# Nanobody edits against tetratricopeptide TPR_4 from Micrococcales

Target (possibly a single domain of the protein): MPTRLHKQVGKTKVAAMSQSDVSPENPAQLAEASVRRAVDALQQGAGQYDGSAVEAMKQARAFFNSQNLYAQAATCAMNLGDHFWKKEDITRANDYYEAARNEFALADLDRQTADATMNLAMVLWKEGDLGRARTLYLEALNFFTSQSLDHDMASVKVSLGGVHESAGEHDLALAAYRDALAYYEKHDNAKRVDQCRAGIGRVLLYDDKFDDAEPYFTAASTGFKDREETKQYGDCLVALADIYHAQGRNDDARRTFEEARRVFAIK

Starting nanobody, numbered sequentially rather than by an antibody scheme: EVQLVESGGGLVQAGGSLGLSCSASGLESYRSARGWYRQAPGKQREFVARIYRSGLTDYADTVKGRFTISRDNAKNTVYLQMNSLKPEDTAVYYCSSDMYFQPWYWGQGTLVTVSS

Computed backbone of the complex, before any changes:
């Protein structure tokens, strides 16, 4: 389940702003210099920034809010959230994604509000607030459903599957993963197909349905290996070793676990 | 709310033993792998031990033969028995509960100090 790597909600880029003022000596031009630095950092945007760029984004966001430019403020907040998420500063990621959600809503940007809602749900899930995470993912799902956005609905269902899995709500997790799987199979998205297969496999494994779980991990592991997604491949091998061990297939379990250790060591 | 709480840390002489435990709430941890990690001052957090759902275990080379991970699923608790302790085992020890076979939830840590 790619919860940490759930799609960065479409890198929200600040619209190109003409920032031709280069003299930072007066206070108005110092504010504009901070906005220009923030825009430059966002346009380079990997969702990870140095301390100078982070401070520029904070200052730019404060300026945009003071001018009721909520879409631009929200874009800064969203990217600050992404930055702290990648640094594993979950508390700050939470604060900034909440701010982005609120600021996009003030700008009447419903799609971007849903995107920020999904990022906030992901952070809440990581913090262990499973109830609120589920609520927010359902809000996003309701929005995408109301807009008949089937691709986005499938993406949310993968995340809901993960939250339900964490909460021990296995029937709901399977339903969500199976719905997403059907969509991604129809649309030939092999990577998401294998992610859904691994999710189904995990839930079946947790319910001691070893024979049912095994083919899901076998299929997913083949795909992960072929795409050189080494971490996900190793994870499938660990799951298969667990299955073999539980079935009393001790030689298979040992060989599979040894391969998983070798795979993780090469990384 | 998912919470993991470590206990059992303290001061121990080199060559001694110490048992750590980590209880979990808000999570059915018997369904996932559980782990122990440690972080010495000024160092990155490093893997110590993991116990998988099946009962399979894995250890860092530096602790093999000295440390034993175990779990009590009824209590949602994972244990780390540490024997033949060395001063280089001094660290804050963190427990984890995995999701997607990755460490996902973390405890607050418990300090282990091994004096020479």
């Amino acid at each position: 389940m790619p919860t940490r790597l759930h799609k960065q909600v479409g890198k929200t880029k600040v619209a190109a702003m003409s920032q031709s003022d280069v003299s930072p000596e007066n206070p108005a031009q110092l504010a504009e210099a901070s906005v220009r630095r923030a825009v430059d950092a966002l346009q380079q945007g990997a969702g990870q920034y140095d301390g100078s760029a982070v401070e520029a984004m904070k200052q730019a966001r404060a300026f945009f809010n003071s001018q009721n430019l909520y879409a631009q403020a929200a874009t800064c907040a969203m990217n600050l959230g992404d930055h702290f998420w990648k640094k594993e500063d979950i508390t700050r990621a939470n604060d900034y994604y909440e701010a982005a959600r609120n600021e996009f809503a003030l700008a009447d940007l419903d799609r971007q509000t849903a995107d920020a809602t999904m990022n906030l749900a992901m952070v809440l899930w990581k913090e262990g607030d499973l109830g609120r995470a589920r609520t927010l993912y359902l809000e996003a799902l309701n929005f995408f459903t109301s807009q008949s956005l089937d691709h986005d609905m499938a993406s949310v269902k993968v995340s809901l599957g993960g939250v339900h899995e964490s909460a021990g709500e296995h029937d709901l997790a399977l339903a969500a993963y199976r719905d997403a799987l059907a969509y991604y199979e129809k649309h030939d998205n092999a990577k998401r197909v294998d992610q859904c297969r691994a999710g189904i496999g995990r839930v079946l494994l947790y319910d001691d349905k070893f024979d049912d779980a095994e083919p899901y991990f076998t299929a997913a592991s083949t795909g992960f290996k072929d795409r050189e997604e080494t971490k996900q491949y190793g994870d499938c091998l660990v799951a298969l070793a667990d299955i073999y061990h539980a079935q009393g297939r001790n030689d298979d379990a040992r060989r599979t676990f040894e391969e998983a250790r070798r795979v993780f060591a090469i990384k | 709310e998912v919470q993991l709480v470590e206990s059992g840390g303290g001061l121990v002489q080199a060559g001694g033993s110490l048992g750590l435990s980590c209880s979990a709430s808000g999570l059915e941890s018997y369904r996932s792998a559980r782990g122990w990690y440690r972080q010495a001052p000024g160092k990155q957090r490093e893997f110590v031990a993991r116990i998988y759902r099946s009962g399979l275990t894995d250890y860092a080379d530096t602790v093999k033969g000295r440390f034993t991970i175990s779990r009590d699923n009824a209590k949602n608790t994972v244990y780390l028995q540490m024997n033949s302790l060395k001063p280089e085992d001094t660290a804050v020890y963190y427990c984890s509960s995995d999701m997607y076979f990755q460490p996902w939830y973390w405890g607050q840590g418990t300090l282990v100090t091994v004096s020479s």

All structures and binding effects described here were computed, and none was measured experimentally.

## Contacts across the three loops

The first mutant combined Y to H at position 52, R to F at 53 and Y to E at 105. Y52 had rested on target V238 and F257, R53 had formed a salt bridge with target D208, and Y105 had hydrogen-bonded to the backbone of target W125. The mutant was predicted to bind far worse than the parent sequence, here the starting design. It could not be placed reliably, so the cause remained unresolved.

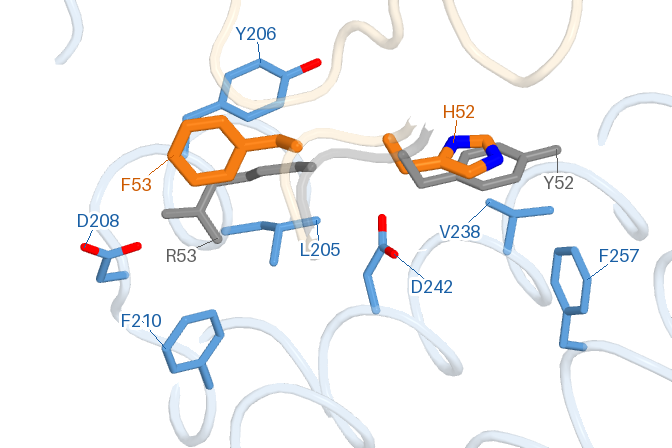
Y to H at 52 and R to F at 53, overlaid on the parent pose near target D208, V238 and F257, with old side chains gray, new ones orange and target residues blue. Each close-up shows one of several predicted models, with close polar atoms joined by dashes; the text goes by what most predictions agree on, which may be fewer bonds.

Next came R to V at position 31, L to M at 56 and D to R at 58. R31 had hydrogen-bonded to target H170, L56 had touched target A241 and H245, and D58 had paired with target R261. Of the two sequences, the parent was by far the better predicted binder. Again no dependable pose emerged, although R58 may have been repelled by target R261.

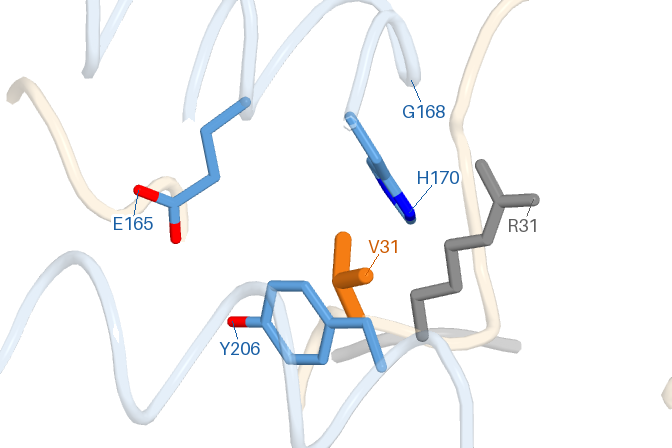
R to V at 31, overlaid on the parent pose near target H170 and Y206.

The edit L to I at position 27 altered a CDR1 residue that only grazed target S166. Computed binding resembled that of the parent sequence, which was retained. I27 was equally peripheral, which probably explained the tolerance.

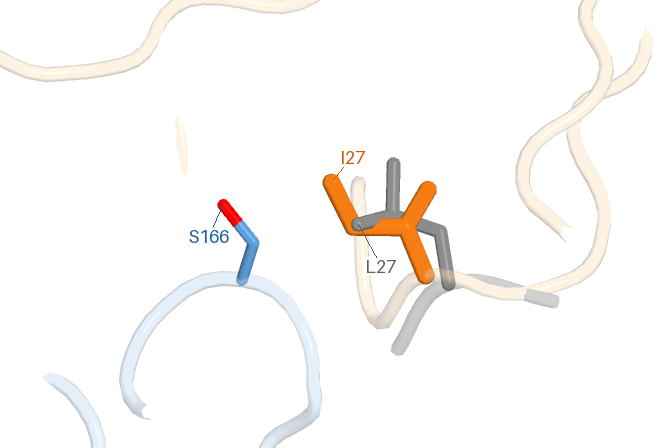
L to I at 27, beside target S166.

In CDR3, Q to R at position 102 replaced a residue that lay against target K231 and hydrogen-bonded to target D235. This yielded a tighter predicted binder, which became the parent sequence. R102 kept the K231 contact and formed a salt bridge with D235, suggesting that a positive charge suited this acidic neighbor better than a neutral amide.

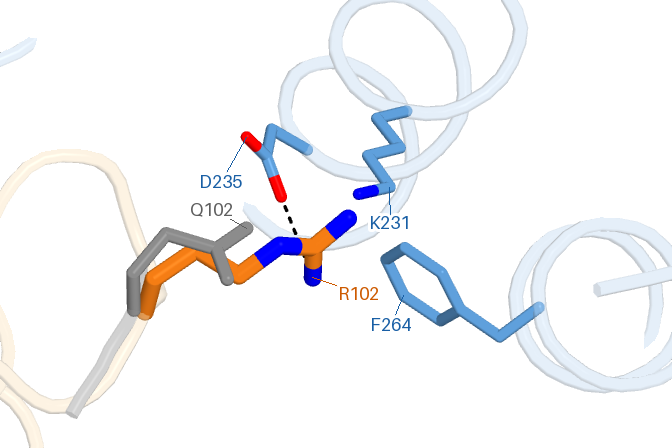
Q to R at 102, with target K231, D235 and F264.

## CDR2 and its partners along the target helices

S to Y at position 32 was paired with L to F at 56. S32 had scarcely reached target Y206, while L56 lay on target H245 and F257. The mutant was expected to bind better, and both edits were carried forward. Y32 now rested against target Y206, and F56 covered target A253, R254 and F257. The larger rings plausibly buried more surface, though neither edit was tested alone.

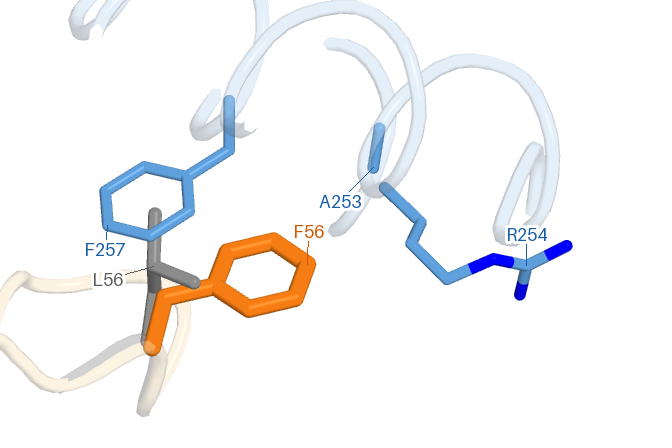
L to F at 56, superposed in the mutant pose with target A253, R254 and F257.

Another mutant carried F to Y at position 56, D to E at 58 and F to I at 101. F56 and D58 had held the target's A253–R261 stretch, and F101 had nestled among target R202, F217, D235 and A239. Between mutant and parent, the model favored the parent sequence. E58 preserved the salt bridge, but Y56 traded target A253 and R254 for H245, and I101 reached only target F264. The smaller side chain at 101 may have filled its site less well.

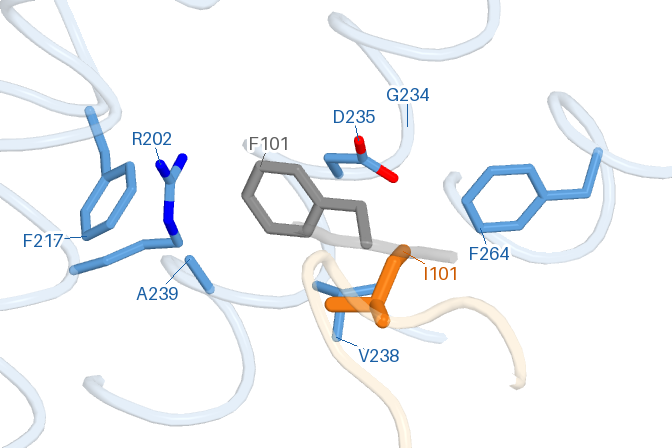
F to I at 101, among target R202, F217, D235, A239 and F264.

S to E at position 54 changed a residue that hydrogen-bonded to target D242 through its side chain, and to D242 and H245 through backbone contacts. Predicted binding trailed far behind that of the parent sequence. The nanobody shifted, E54 found no stable partner, and binder R102 lost its salt bridge. A longer, acidic side chain probably fitted poorly where a small hydroxyl had met the target carboxylate.

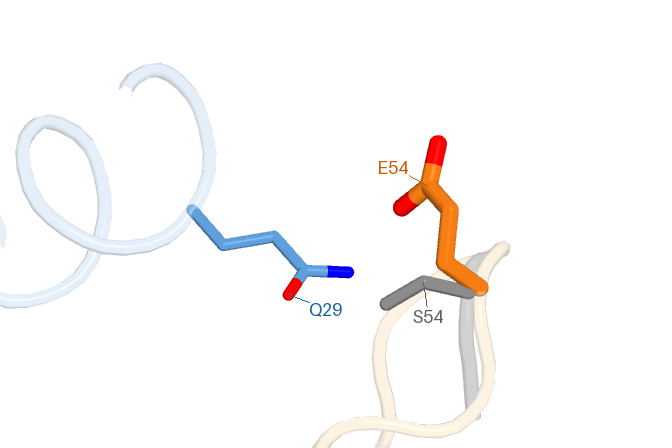
S to E at 54, superposed in the mutant pose with target Q29.

Y to H at position 52 was then combined with Y to V at 100 and W to L at 104. Y52 had covered target V238 and F257, Y100 had hydrogen-bonded to target W125, G162 and S166, and W104 had lain on target W125 and K126. The edits gave a much looser binder in the model. H52 retained only F257, V100 moved to target D235 and V238 without hydrogen bonds, and L104 disengaged. Shrinking these aromatic residues together likely sacrificed too much contact surface.

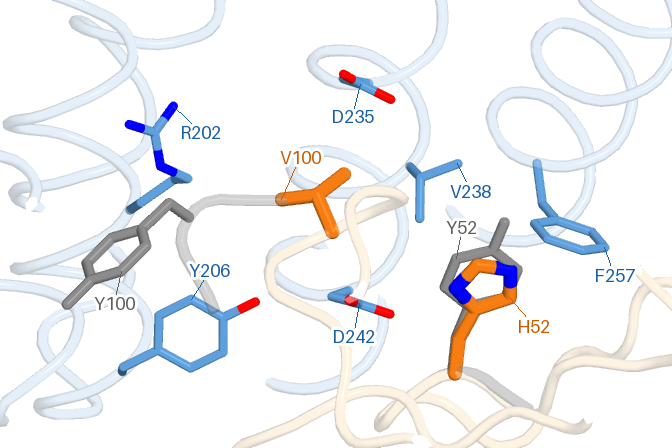
Y to V at 100 and Y to H at 52, superposed in the mutant pose with target D235, V238 and F257.

The next edits were R to S at position 31, R to V at 53 and S to R at 54. Both arginines had formed salt bridges with target D208, and S54 had engaged target D242 and H245. This mutant was predicted to bind much worse than the parent sequence. S31 and V53 hardly reached the target. R54 took over the pairing with D208 but lacked the serine's hydrogen bonds, so relocating the charge apparently did not compensate.

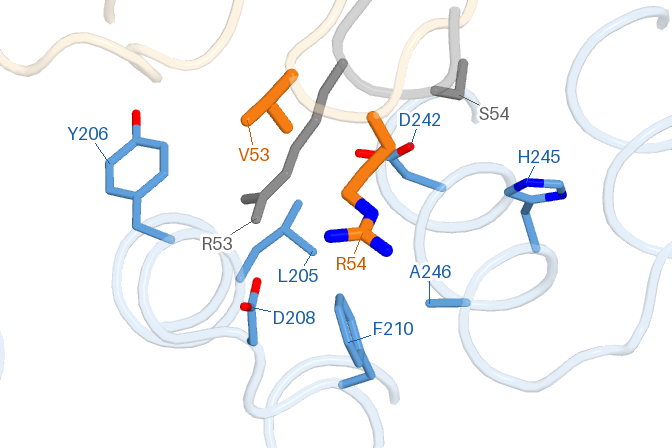
S to R at 54 and R to V at 53, with target D208, F210, D242 and H245.

## CDR3 and the flanking loops

P to W at position 103 replaced a residue in marginal contact with target K126. Of the pair, the parent sequence was the stronger computed binder by a wide margin. W103 spread over target W85, M122, W125 and K126, while binder Y100 lost target W125 and binder S54 lost a backbone hydrogen bond to target H245. In this setting, the bulky ring seemingly gained contacts at the expense of established ones.

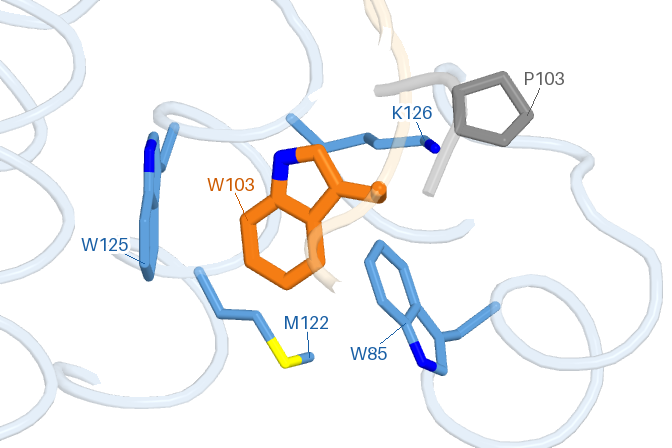
P to W at 103, superposed in the mutant pose with target W85, M122, W125 and K126.

Y to E at position 52, F to Y at 56 and D to G at 58 altered the CDR2 residues facing target V238, A253, R254, F257 and R261. Modelled binding fell well short of the parent's. The pose shifted, E52 sat near the like-charged target D242, Y56 lost target A253, and G58 could not pair with target R261. Repulsion and the missing salt bridge may both have contributed.

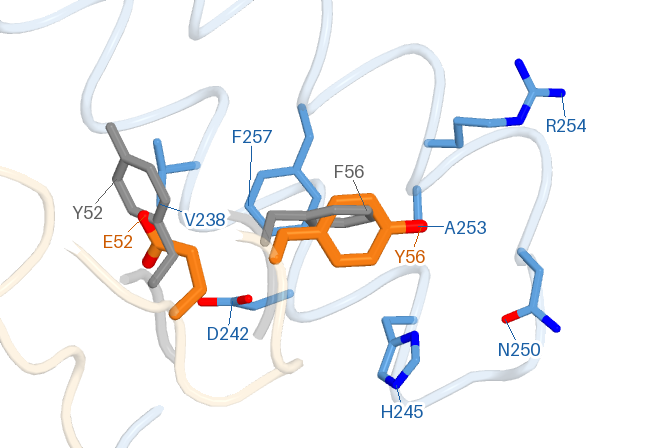
F to Y at 56 and Y to E at 52, with target V238, D242, R254 and F257.

A further mutant joined R to K at position 31, M to F at 99 and P to W at 103. R31 had engaged target Y206 and D208, M99 had lain on target E165 and S166, and P103 had skimmed target K126. Together these yielded a tighter predicted binder, which became the parent sequence. In a shifted pose, F99 settled on target R202, L205 and Y206, and W103 occupied the surface M99 had left. K31 kept Y206, while binder Y30 picked up D208 and binder Y100 moved from target W125 to L205 and V238. Since W103 alone had been unfavorable, its effect evidently depended on the accompanying edits, perhaps because F99 made room for it.

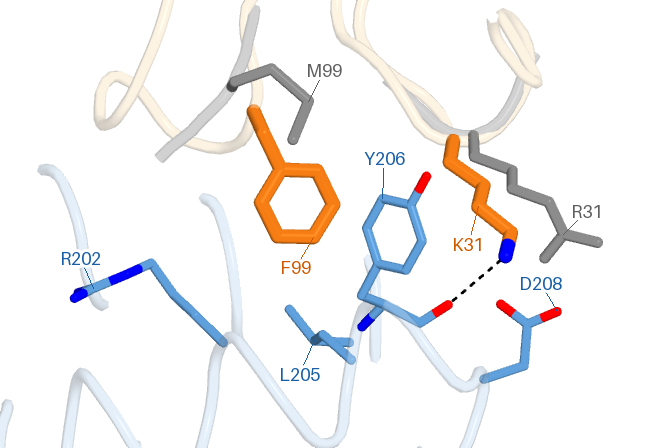
M to F at 99 and R to K at 31, superposed in the mutant pose with target R202, L205, Y206 and D208.

## Polar contacts of CDR2

R to G at position 53 and S to G at 54 removed side chains that had engaged target D208 and F210, and target D242 and H245, respectively. The mutant was expected to bind far worse. G53 barely reached target D242, and G54 kept only a backbone hydrogen bond to it. Lost polar pairing, and possibly a more flexible loop, could account for this.

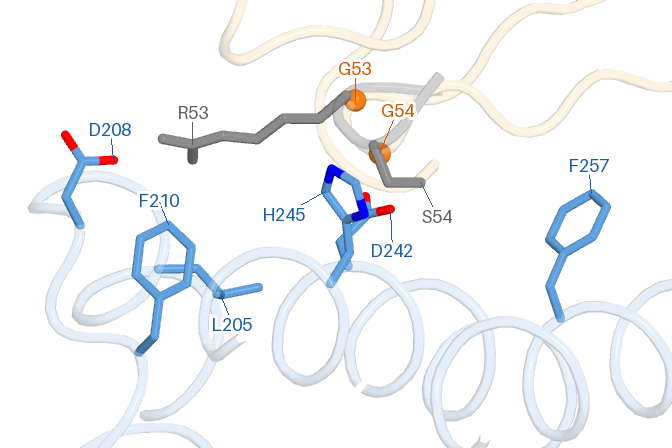
S to G at 54 and R to G at 53, with target D208, F210, D242 and H245.

R to Y at position 34 accompanied D to L at 58. R34 had made no persistent target contact, whereas D58 had formed a salt bridge with target R261. The better predicted binder of the two was the parent sequence. Y34 also stayed clear of the target, and L58 touched R261 without complementing its charge. That loss was the likelier cause, although a structural role for R34 was not excluded.

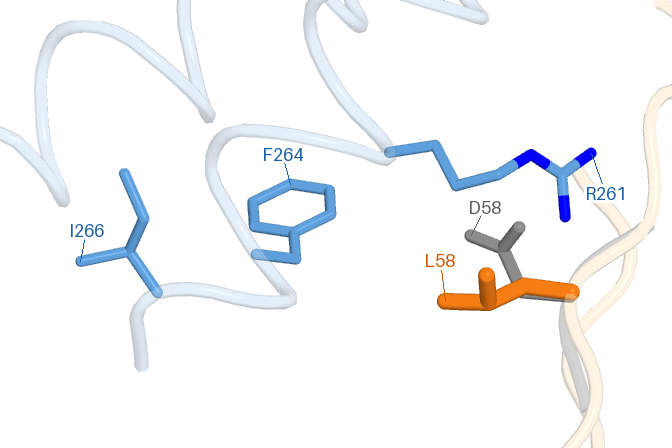
D to L at 58, with target R261, F264 and I266.

## The interface as a whole

The best design carried K31, Y32, F56, F99, R102 and W103. It had a confidently modelled interface and was predicted to bind far better than the starting nanobody.

Final sequence: EVQLVESGGGLVQAGGSLGLSCSASGLESYKYARGWYRQAPGKQREFVARIYRSGFTDYADTVKGRFTISRDNAKNTVYLQMNSLKPEDTAVYYCSSDFYFRWWYWGQGTLVTVSS

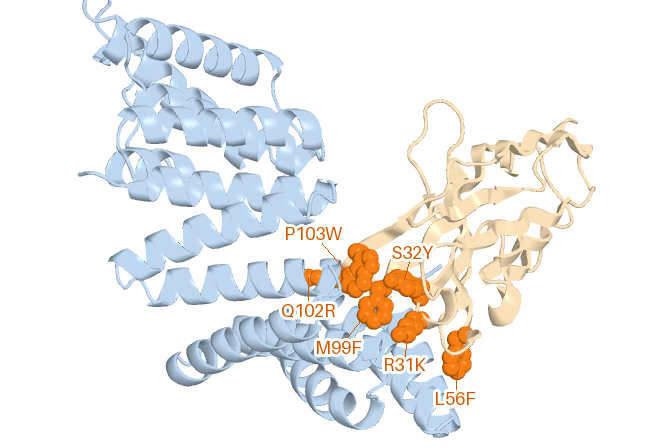
The final complex, with the target pale blue, the binder pale orange and side chains differing from the start as orange spheres.

The predictions favored aromatic side chains along the target's helices: binder Y32 and F99 on target Y206, Y52 and F56 on target F257, Y100 and F101 around target V238, and W103 on target E165 and S166. They also favored polar partners for charged target residues, namely binder R53 for D208, a small hydroxyl at 54 for D242, and an acid at 58 for R261. Arginine was preferred at 102 when introduced, but in the final pose it lay near the like-charged target R202 instead of pairing with D235, leaving its value there uncertain.

The predictions argued against acids at 52 or 54 near target D242, stripping the side chains from 53 and 54, removing the negative charge at 58, shrinking the interface aromatics, and introducing W103 by itself. Most of these preferences came from combined edits and were therefore less certain for any single position.